# Designing a minibinder for an anti-sigma factor antagonist

The starting design is a helical minibinder of 94 residues that lays two helices against an anti-sigma factor antagonist from Actinomycetota. All structures and binding effects here are computed, not measured, and may be mistaken.

Target sequence: MNPAPFEATAAKLDDGVRVIAIRGELDLSTAADLEAPLEDAVAAGDSSVLIDLTGCEFIDSTGIALIVRAWQRLDGADGNGRLVICCPNEQVRRVLEITGLNLSIPIHDSRDESLAALRS

Starting binder: MTLKERRRQTLLDQHAERMKLWREILKEAKEAIENGTIEELKQARSDLDFILFNVNMVIDGARSLEMPDFEQELKNYKKEVQEILRKVEEKLAQ

Folding the sequences together gives this model.
């Protein structure tokens, strides 16, 4: 079975939150499509970024490394913003937990919870 | 506390937290080698691959922060995980 095409979309909400939503499989072949909107958020100096993995079916180490780098630049030692993740898929969430992203990046089960965290 | 000392402590603290889950994963992988279904073995393979990915990152961090005893501890742990992964893969090939 062929996987669905990867898609990454970005939108800035009325309150300034940048939402980067992905669908499909995040791996070496698709990482650039996520990297581009993340670079835009960094360049814009966004203070609130949501990576919405609701449509993410699979993530590998390339995808993990990309998110870690984005976090460092947006929310970590090098950044002044906030980054949260929406991840309802349990297999993808398990990967985030094994690699420990949940220790640095808040992860929520729904977009509404994620947005509430950024807005509080 | 210096910035470097703070970064060292953060690395150790986060590793200790990850180890709680990793110990459970290693236990489950060993059980799967002995009695596991194919699906349990596939889950174990995936979990161990991600543990190894993260161990490599922690090794790089330990080296960068000049923590040679911790770096060696991580390398030893990496070899243990690699051996378990080899056994899982061996079972999946049967």
């Amino acid at each position: 079975m062929n996987p669905a095409p990867f898609e990454a979309t970005a939108a800035k909400l009325d309150d300034g939150v940048r939402v980067i939503a992905i669908r499909g499989e995040l791996d070496l072949s698709t990482a650039a499509d996520l990297e581009a909107p993340l670079e835009d958020a960094v360049a814009a100096g966004d203070s609130s970024v949501l990576i919405d993995l609701t449509g993410c079916e699979f993530i590998d180490s390339t995808g993990i490394a990309l998110i870690v780098r984005a976090w460092q630049r947006l929310d970590g030692a090098d950044g002044n913003g906030r980054l949260v993740i929406c991840c309802p898929n349990e297999q993808v969430r398990r990967v985030l937990e094994i690699t420990g992203l949940n220790l640095s990046i808040p992860i929520h089960d729904s977009r509404d919870e994620s947005l509430a965290a950024l807005r509080s | 506390m210096t910035l470097k000392e703070r970064r060292r402590q953060t690395l150790l603290d986060q590793h200790a937290e990850r180890m709680k889950l990793w110990r459970e994963i290693l236990k489950e992988a060993k059980e799967a080698i002995e009695n596991g279904t194919i699906e349990e073995l596939k889950q174990a393979r995936s979990d161990l691959d991600f543990i190894l990915f993260n161990v490599n990152m922690v090794i790089d961090g330990a080296r960068s922060l000049e923590m040679p005893d911790f770096e060696q501890e991580l390398k030893n742990y990496k070899k243990e995980v690699q051996e378990i992964l080899r056994k899982v893969e061996e079972k999946l090939a049967q």

The binder's helix 1 runs along target residues Arg94, Glu97, Ile98, Gly100 and Leu103. Helix 2 sets Phe50 against target Asp60, Ser61, Val95, Ile98 and Thr99, with Phe53 and Asn54 nearby. Each variant mutates the incumbent, the best binder so far, and is compared with it.

## Helix 1 and its surroundings

What does I25V do in helix 1, where Ile25 rests on target Ile98?

Result: The modelled interaction gets weaker. Val25 only grazes target Arg94, and the binder's Phe50 also loses Ile98. Valine, one carbon shorter, probably cannot cover that hydrophobic side chain.

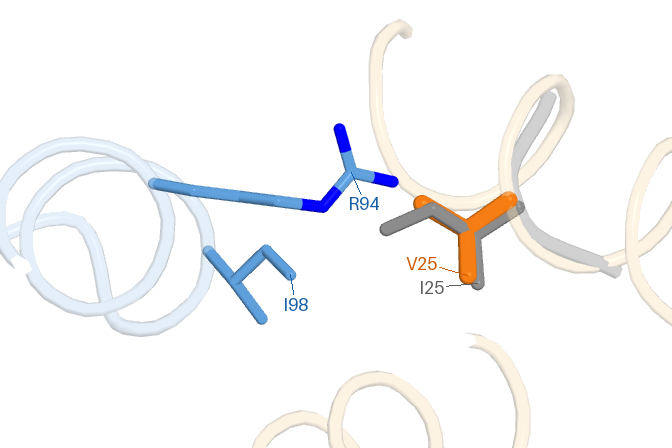
I25V beside target Arg94 and Ile98, with the old side chain gray, the new one orange and target residues blue. Dashes in these pictures mark polar contacts in a single prediction; the text follows the consensus of the predictions, so the two can differ.

How do R18D, Q43N and N54Y fare together? Arg18 lies against target Gly100, Gln43 hydrogen-bonds to target Gln91, and Asn54 to the backbone of target Thr99.

Result: A large predicted loss follows, with no reliable binding pose. Charge reversal, shorter reach and added bulk are all possible causes.

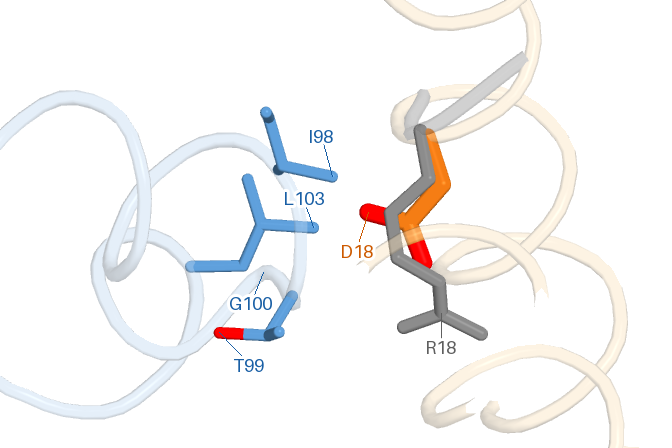
R18D, overlaid on the earlier pose, near target Ile98, Thr99, Gly100 and Leu103.

Glu28 forms a salt bridge with target Arg94. What happens with E28Y?

Result: This is expected to hurt badly, and the binder cannot be placed with confidence. Tyrosine has no negative charge to offer the arginine, a likely explanation.

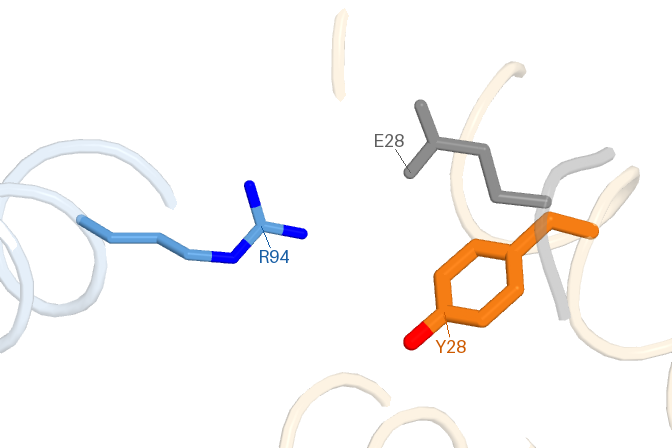
E28Y beside target Arg94.

What about Q14H, E17D and I51V? Gln14 and Glu17 flank target Leu103, while Ile51 in helix 2 brushes target Ile98.

Result: The combination is predicted to be strongly deleterious and yields no dependable pose. Shorter side chains may leave the target's hydrophobic residues uncovered, though no single mutation can be blamed.

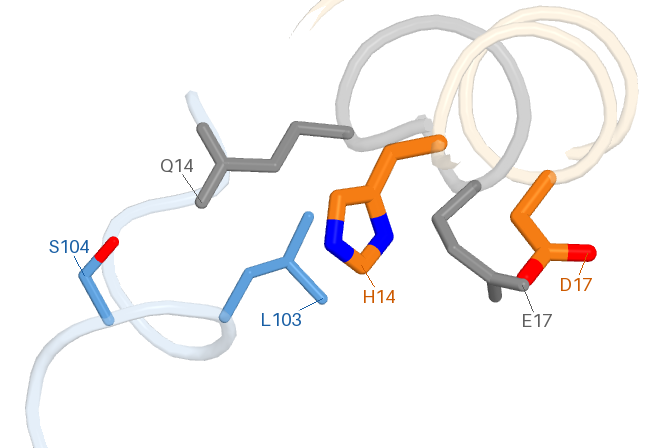
Q14H and E17D, overlaid on the earlier pose, near target Leu103 and Ser104.

Leu21 sits against target Glu97 and Ile98. How does the isomer swap L21I compare?

Result: The modelled interaction gets much weaker, and the pose becomes uncertain. Isoleucine branches closer to the backbone, which may fit poorly among these particular neighbours.

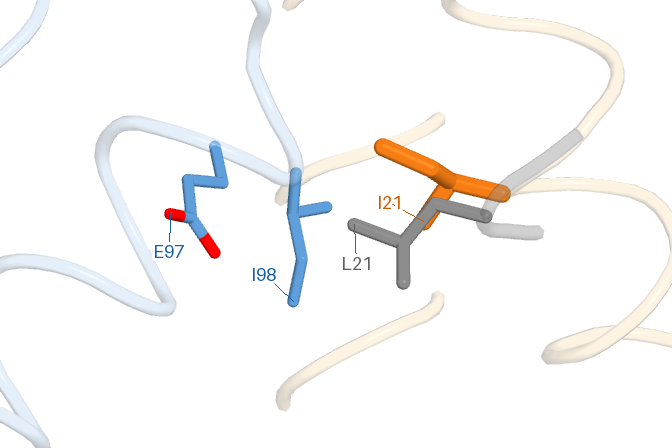
L21I beside target Glu97 and Ile98.

What follows from R7K, R8Q and K30R, at helix 1 positions without lasting target contact?

Result: A predicted gain makes this the incumbent, and all three mutations carry forward. The new residues still make no lasting contact, but the binder's Phe53 now reaches target Ala65. Any effect is presumably indirect.

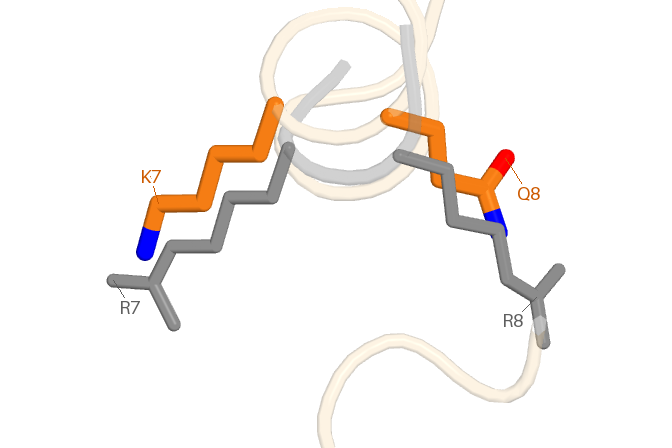
R7K and R8Q, with no target residue close enough to draw.

## Position 50 and the wider binder

How do R18K, L21I and F50N combine? Arg18 meets target Gly100, Leu21 meets Glu97 and Ile98, and Phe50 spans the patch around Val95.

Result: The set is predicted to be neutral and is not kept. Lys18 retains target Gly100, Ile21 only Glu97, and Asn50 only Ile98, while the binder's Phe53 loses Ala65. The contacts do not explain this tolerance, but the cost of L21I evidently depends on context.

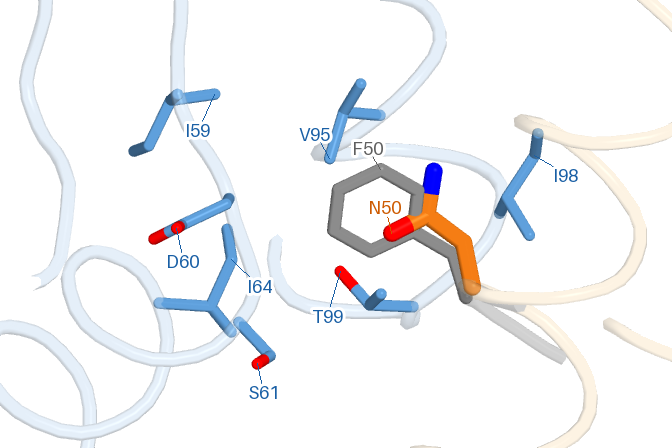
F50N among target Asp60, Ser61, Val95, Ile98 and Thr99.

What do E17D, L21Q and F50M do? Glu17 touches target Leu103, while Leu21 and Phe50 share target Ile98.

Result: They are expected to hurt severely, and no convincing pose emerges. A polar glutamine against Ile98 could contribute, as could the shorter aspartate or flexible methionine.

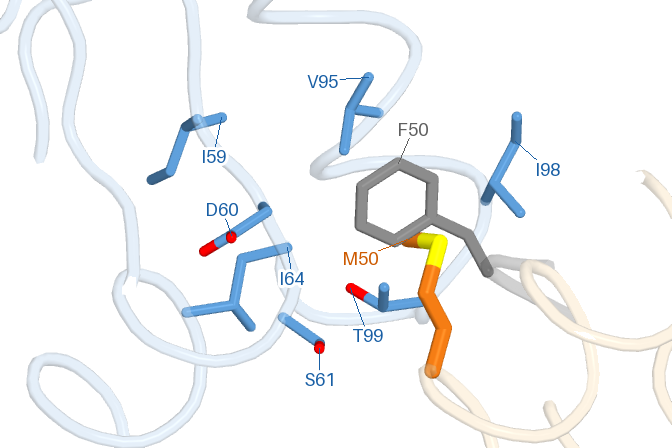
F50M near target Ser61, Val95, Ile98 and Thr99.

What about F50H alone, replacing the ring that reaches from target Asp60 and Ser61 to Val95, Ile98 and Thr99?

Result: The outcome is a predicted loss. His50 keeps only target Val95 and Ile98, and the binder's Phe53 loses Ile64 and Ala65. In this background, the smaller, more polar ring seems to support less packing.

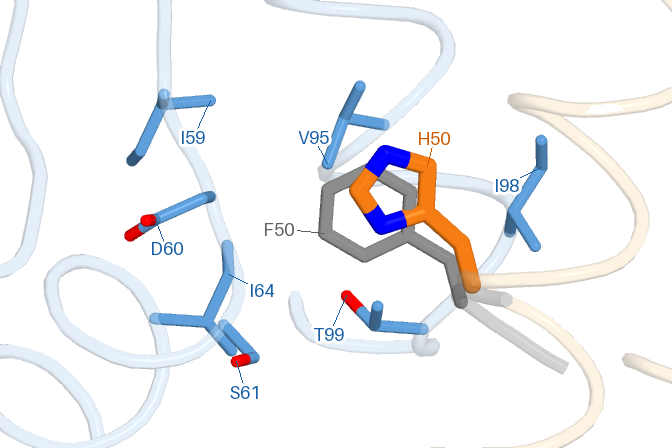
F50H facing target Asp60, Ser61, Val95, Ile98 and Thr99.

How do E17F, D47E and F50Y fare? Glu17 borders target Leu103, Asp47 forms a salt bridge with target Arg94, and Phe50 occupies the central patch.

Result: The modelled interaction weakens sharply, leaving no trustworthy pose. Every replacement is larger, so crowding is plausible.

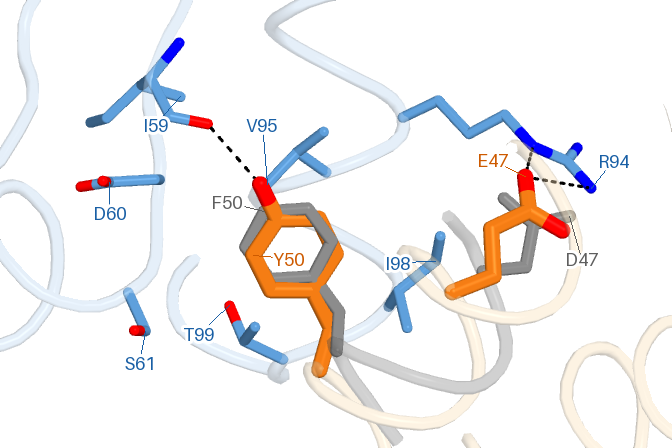
F50Y and D47E near target Arg94, Val95, Ile98 and Thr99.

Glu66 lies in a binder loop without lasting target contact. What does E66D do?

Result: No real change is predicted, and the incumbent stays. Asp66 keeps the charge and likewise makes no lasting contact.

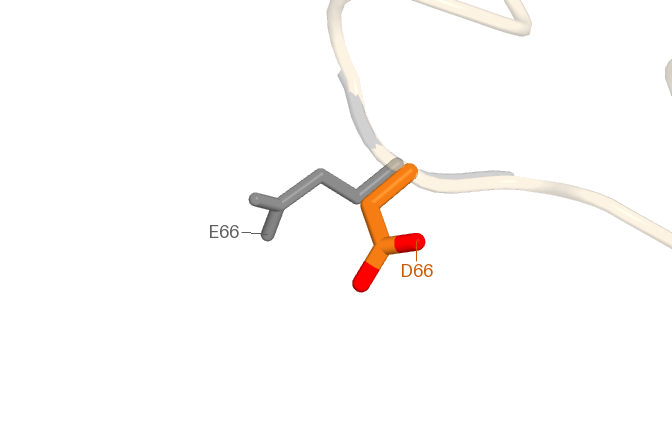
E66D, with no target residue within drawing distance.

What happens with Q14L, L21R and F50S? Gln14 rests on target Leu103, Leu21 on Glu97 and Ile98, and Phe50 on the Val95 patch.

Result: A large loss is predicted, without a credible pose. Replacing both hydrophobic residues around target Ile98 with charged or polar ones probably strips away too much packing.

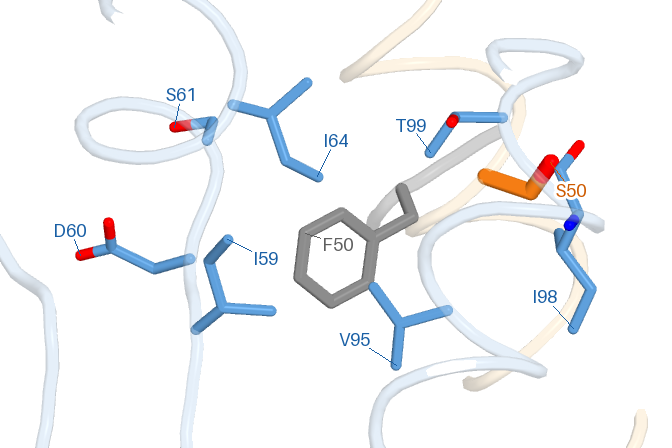
F50S opposite target Ser61, Val95, Ile98 and Thr99.

What about L3E, W22H and F50H? Leu3 has no lasting contact, Trp22 hydrogen-bonds to the backbone of target Ile98, and Phe50 covers the central patch.

Result: The trio is expected to help and becomes the incumbent. His22 preserves the backbone bond, His50 touches target Val95 and Ile98, and Glu3 stays clear. The binder's Arg18 gains target Leu103, and Phe53 trades Ala65 for Thr99. Since F50H alone is a predicted loss, its companions seem to matter; perhaps the smaller ring at 22 lets the helices settle differently.

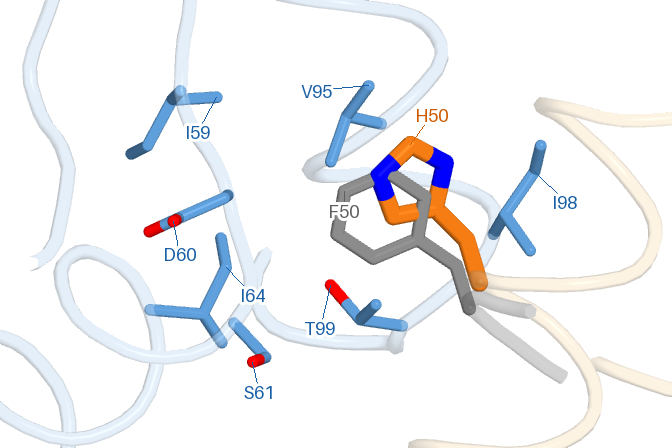
F50H beside target Ser61, Val95, Ile98 and Thr99.

Gln72 in helix 3 has no lasting target contact. How does Q72K compare?

Result: It is predicted to be neutral and is not retained. Lys72 also stays off the target, so its charge probably matters little.

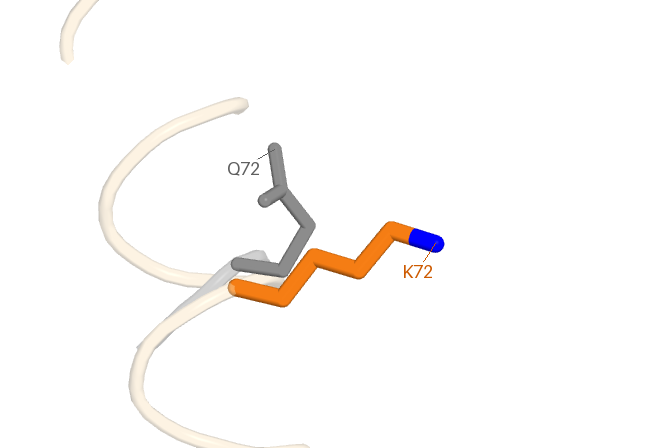
Q72K, with no target residue near enough to show.

## Helix 2 and the residues around Arg94

What do E17D, E28D and D47N do? Glu17 contacts target Leu103, while Glu28 and Asp47 both form salt bridges with target Arg94.

Result: A large predicted loss results. Asp17 barely reaches Leu103, Asp28 loses its contact, and Asn47 keeps only target Ile98. The binder's Gln43 also loses its bond to target Gln91. Losing both salt bridges likely outweighs gains elsewhere, including a bond from the binder's Gln14 to the Leu103 backbone.

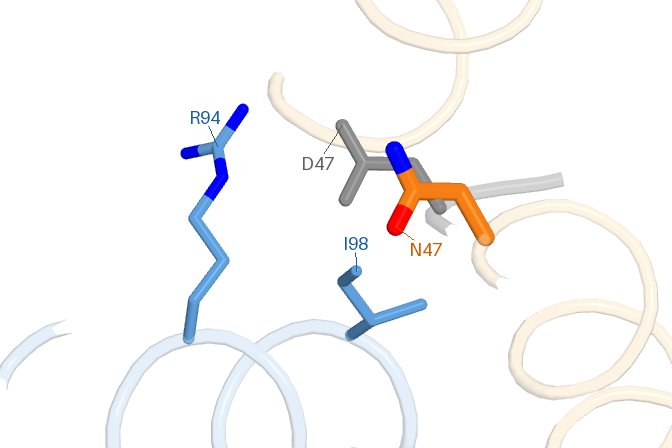
D47N beside target Arg94 and Ile98.

How do D47E, I51S and F53Y fare? Asp47 pairs with target Arg94, Ile51 now packs against target Ile98, and Phe53 covers target Ser61, Ile64 and Thr99.

Result: They are predicted to be strongly deleterious. Glu47 keeps the salt bridge, but Ser51 hardly reaches Ile98, Tyr53 shifts from Ser61 to Ala65, and the binder's Gln43 loses target Gln91. Reduced hydrophobic cover of Ile98 is one plausible cause.

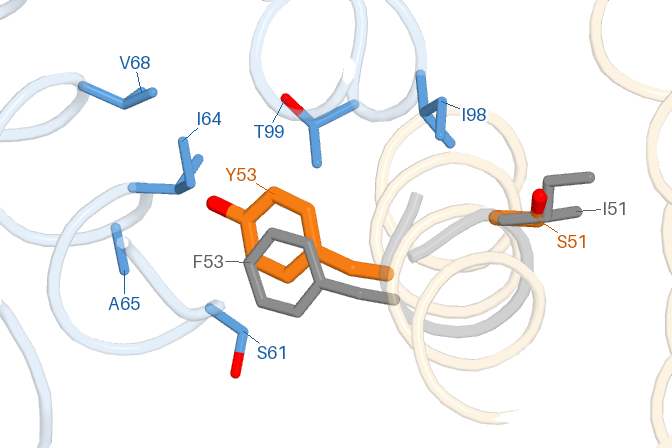
F53Y and I51S near target Ser61, Ile64, Ala65, Ile98 and Thr99.

What follows from Q14L, F53Y and N54S? Gln14 touches target Leu103, Phe53 lies on Ser61, Ile64 and Thr99, and Asn54 bonds to the Thr99 backbone.

Result: The modelled interaction is about unchanged, so the incumbent stands. Leu14 and Tyr53 keep their predecessors' contacts, while Ser54 loses the bond and the binder's Arg18 loses Leu103. Leucine's hydrophobicity may compensate. Tyrosine at 53 appears tolerable here.

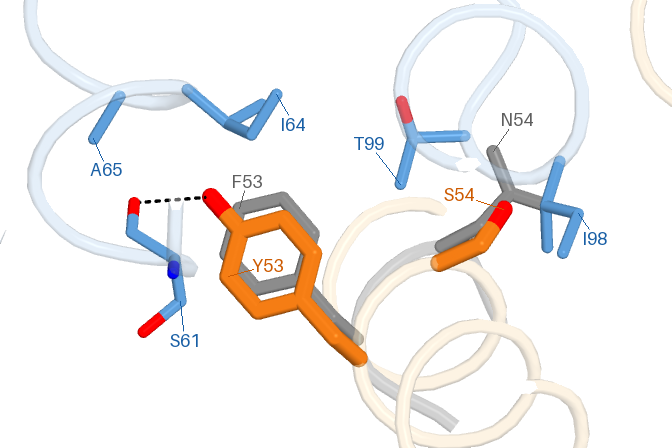
F53Y and N54S near target Ser61, Ile64, Ile98 and Thr99.

Val58 in helix 2 has no lasting target contact. What does V58K do?

Result: It is predicted to be beneficial and becomes the incumbent. Lys58 makes no lasting contact either, but the binder's Arg18 leaves target Gly100 and hydrogen-bonds to Asn102 and the Glu97 backbone. The binder's His50 gains target Thr99. The lysine may act indirectly, perhaps by repelling Arg18 into a new position.

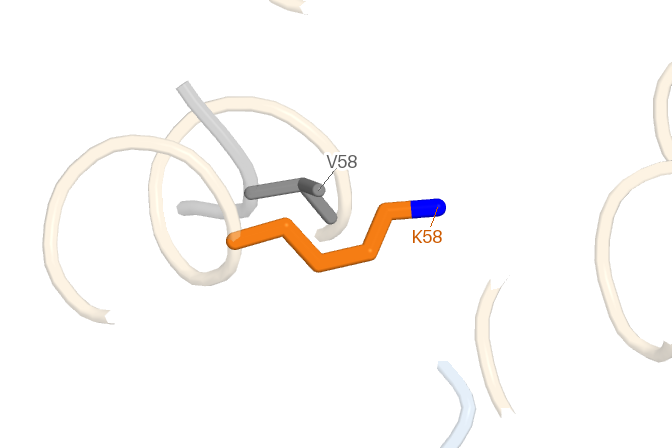
V58K, with no target residue close enough to appear.

## The whole interface

The V58K variant is the best design overall, carrying L3E, R7K, R8Q, W22H, K30R, F50H and V58K. Its predicted binding is far better than the start's, and its interface is modelled with confidence.

Final binder: MTEKERKQQTLLDQHAERMKLHREILKEAREAIENGTIEELKQARSDLDHILFNVNMKIDGARSLEMPDFEQELKNYKKEVQEILRKVEEKLAQ

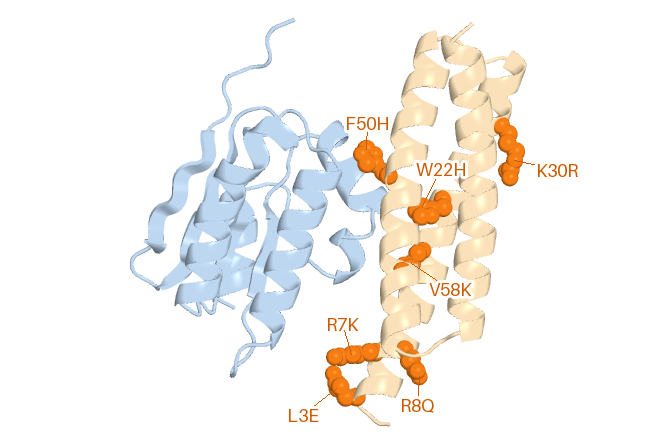
The final complex, with the target pale blue, the binder pale orange and mutated side chains as orange spheres.

The predictions favor hydrophobic cover for target Ile98, with leucine at binder position 21 and isoleucine at 25. Histidine at 50 and an aromatic ring at 53 extend the packing across target Val95, Thr99, Ser61 and Ile64, although His50 is favored only alongside L3E and W22H.

Around this core, they favor hydrogen-bond donors: His22 and Asn54 for the target's Ile98 and Thr99 backbone, Arg18 for Glu97 and Asn102, and Gln14 for Leu103 and Ser104. Target Arg94 suits an acidic partner, supplied by Asp47. Glu17 and Glu28 are also worth keeping, since every variant replacing either is a large predicted loss, although Glu17 is never changed alone and Glu28's salt bridge is absent from the final model.

The predictions argue against shortening Ile25, removing the acids near target Arg94, or putting polar residues at 21 and 51, though those polar swaps appear only in combinations. They also favor exploring positions outside the interface, which can alter how the contacting residues sit.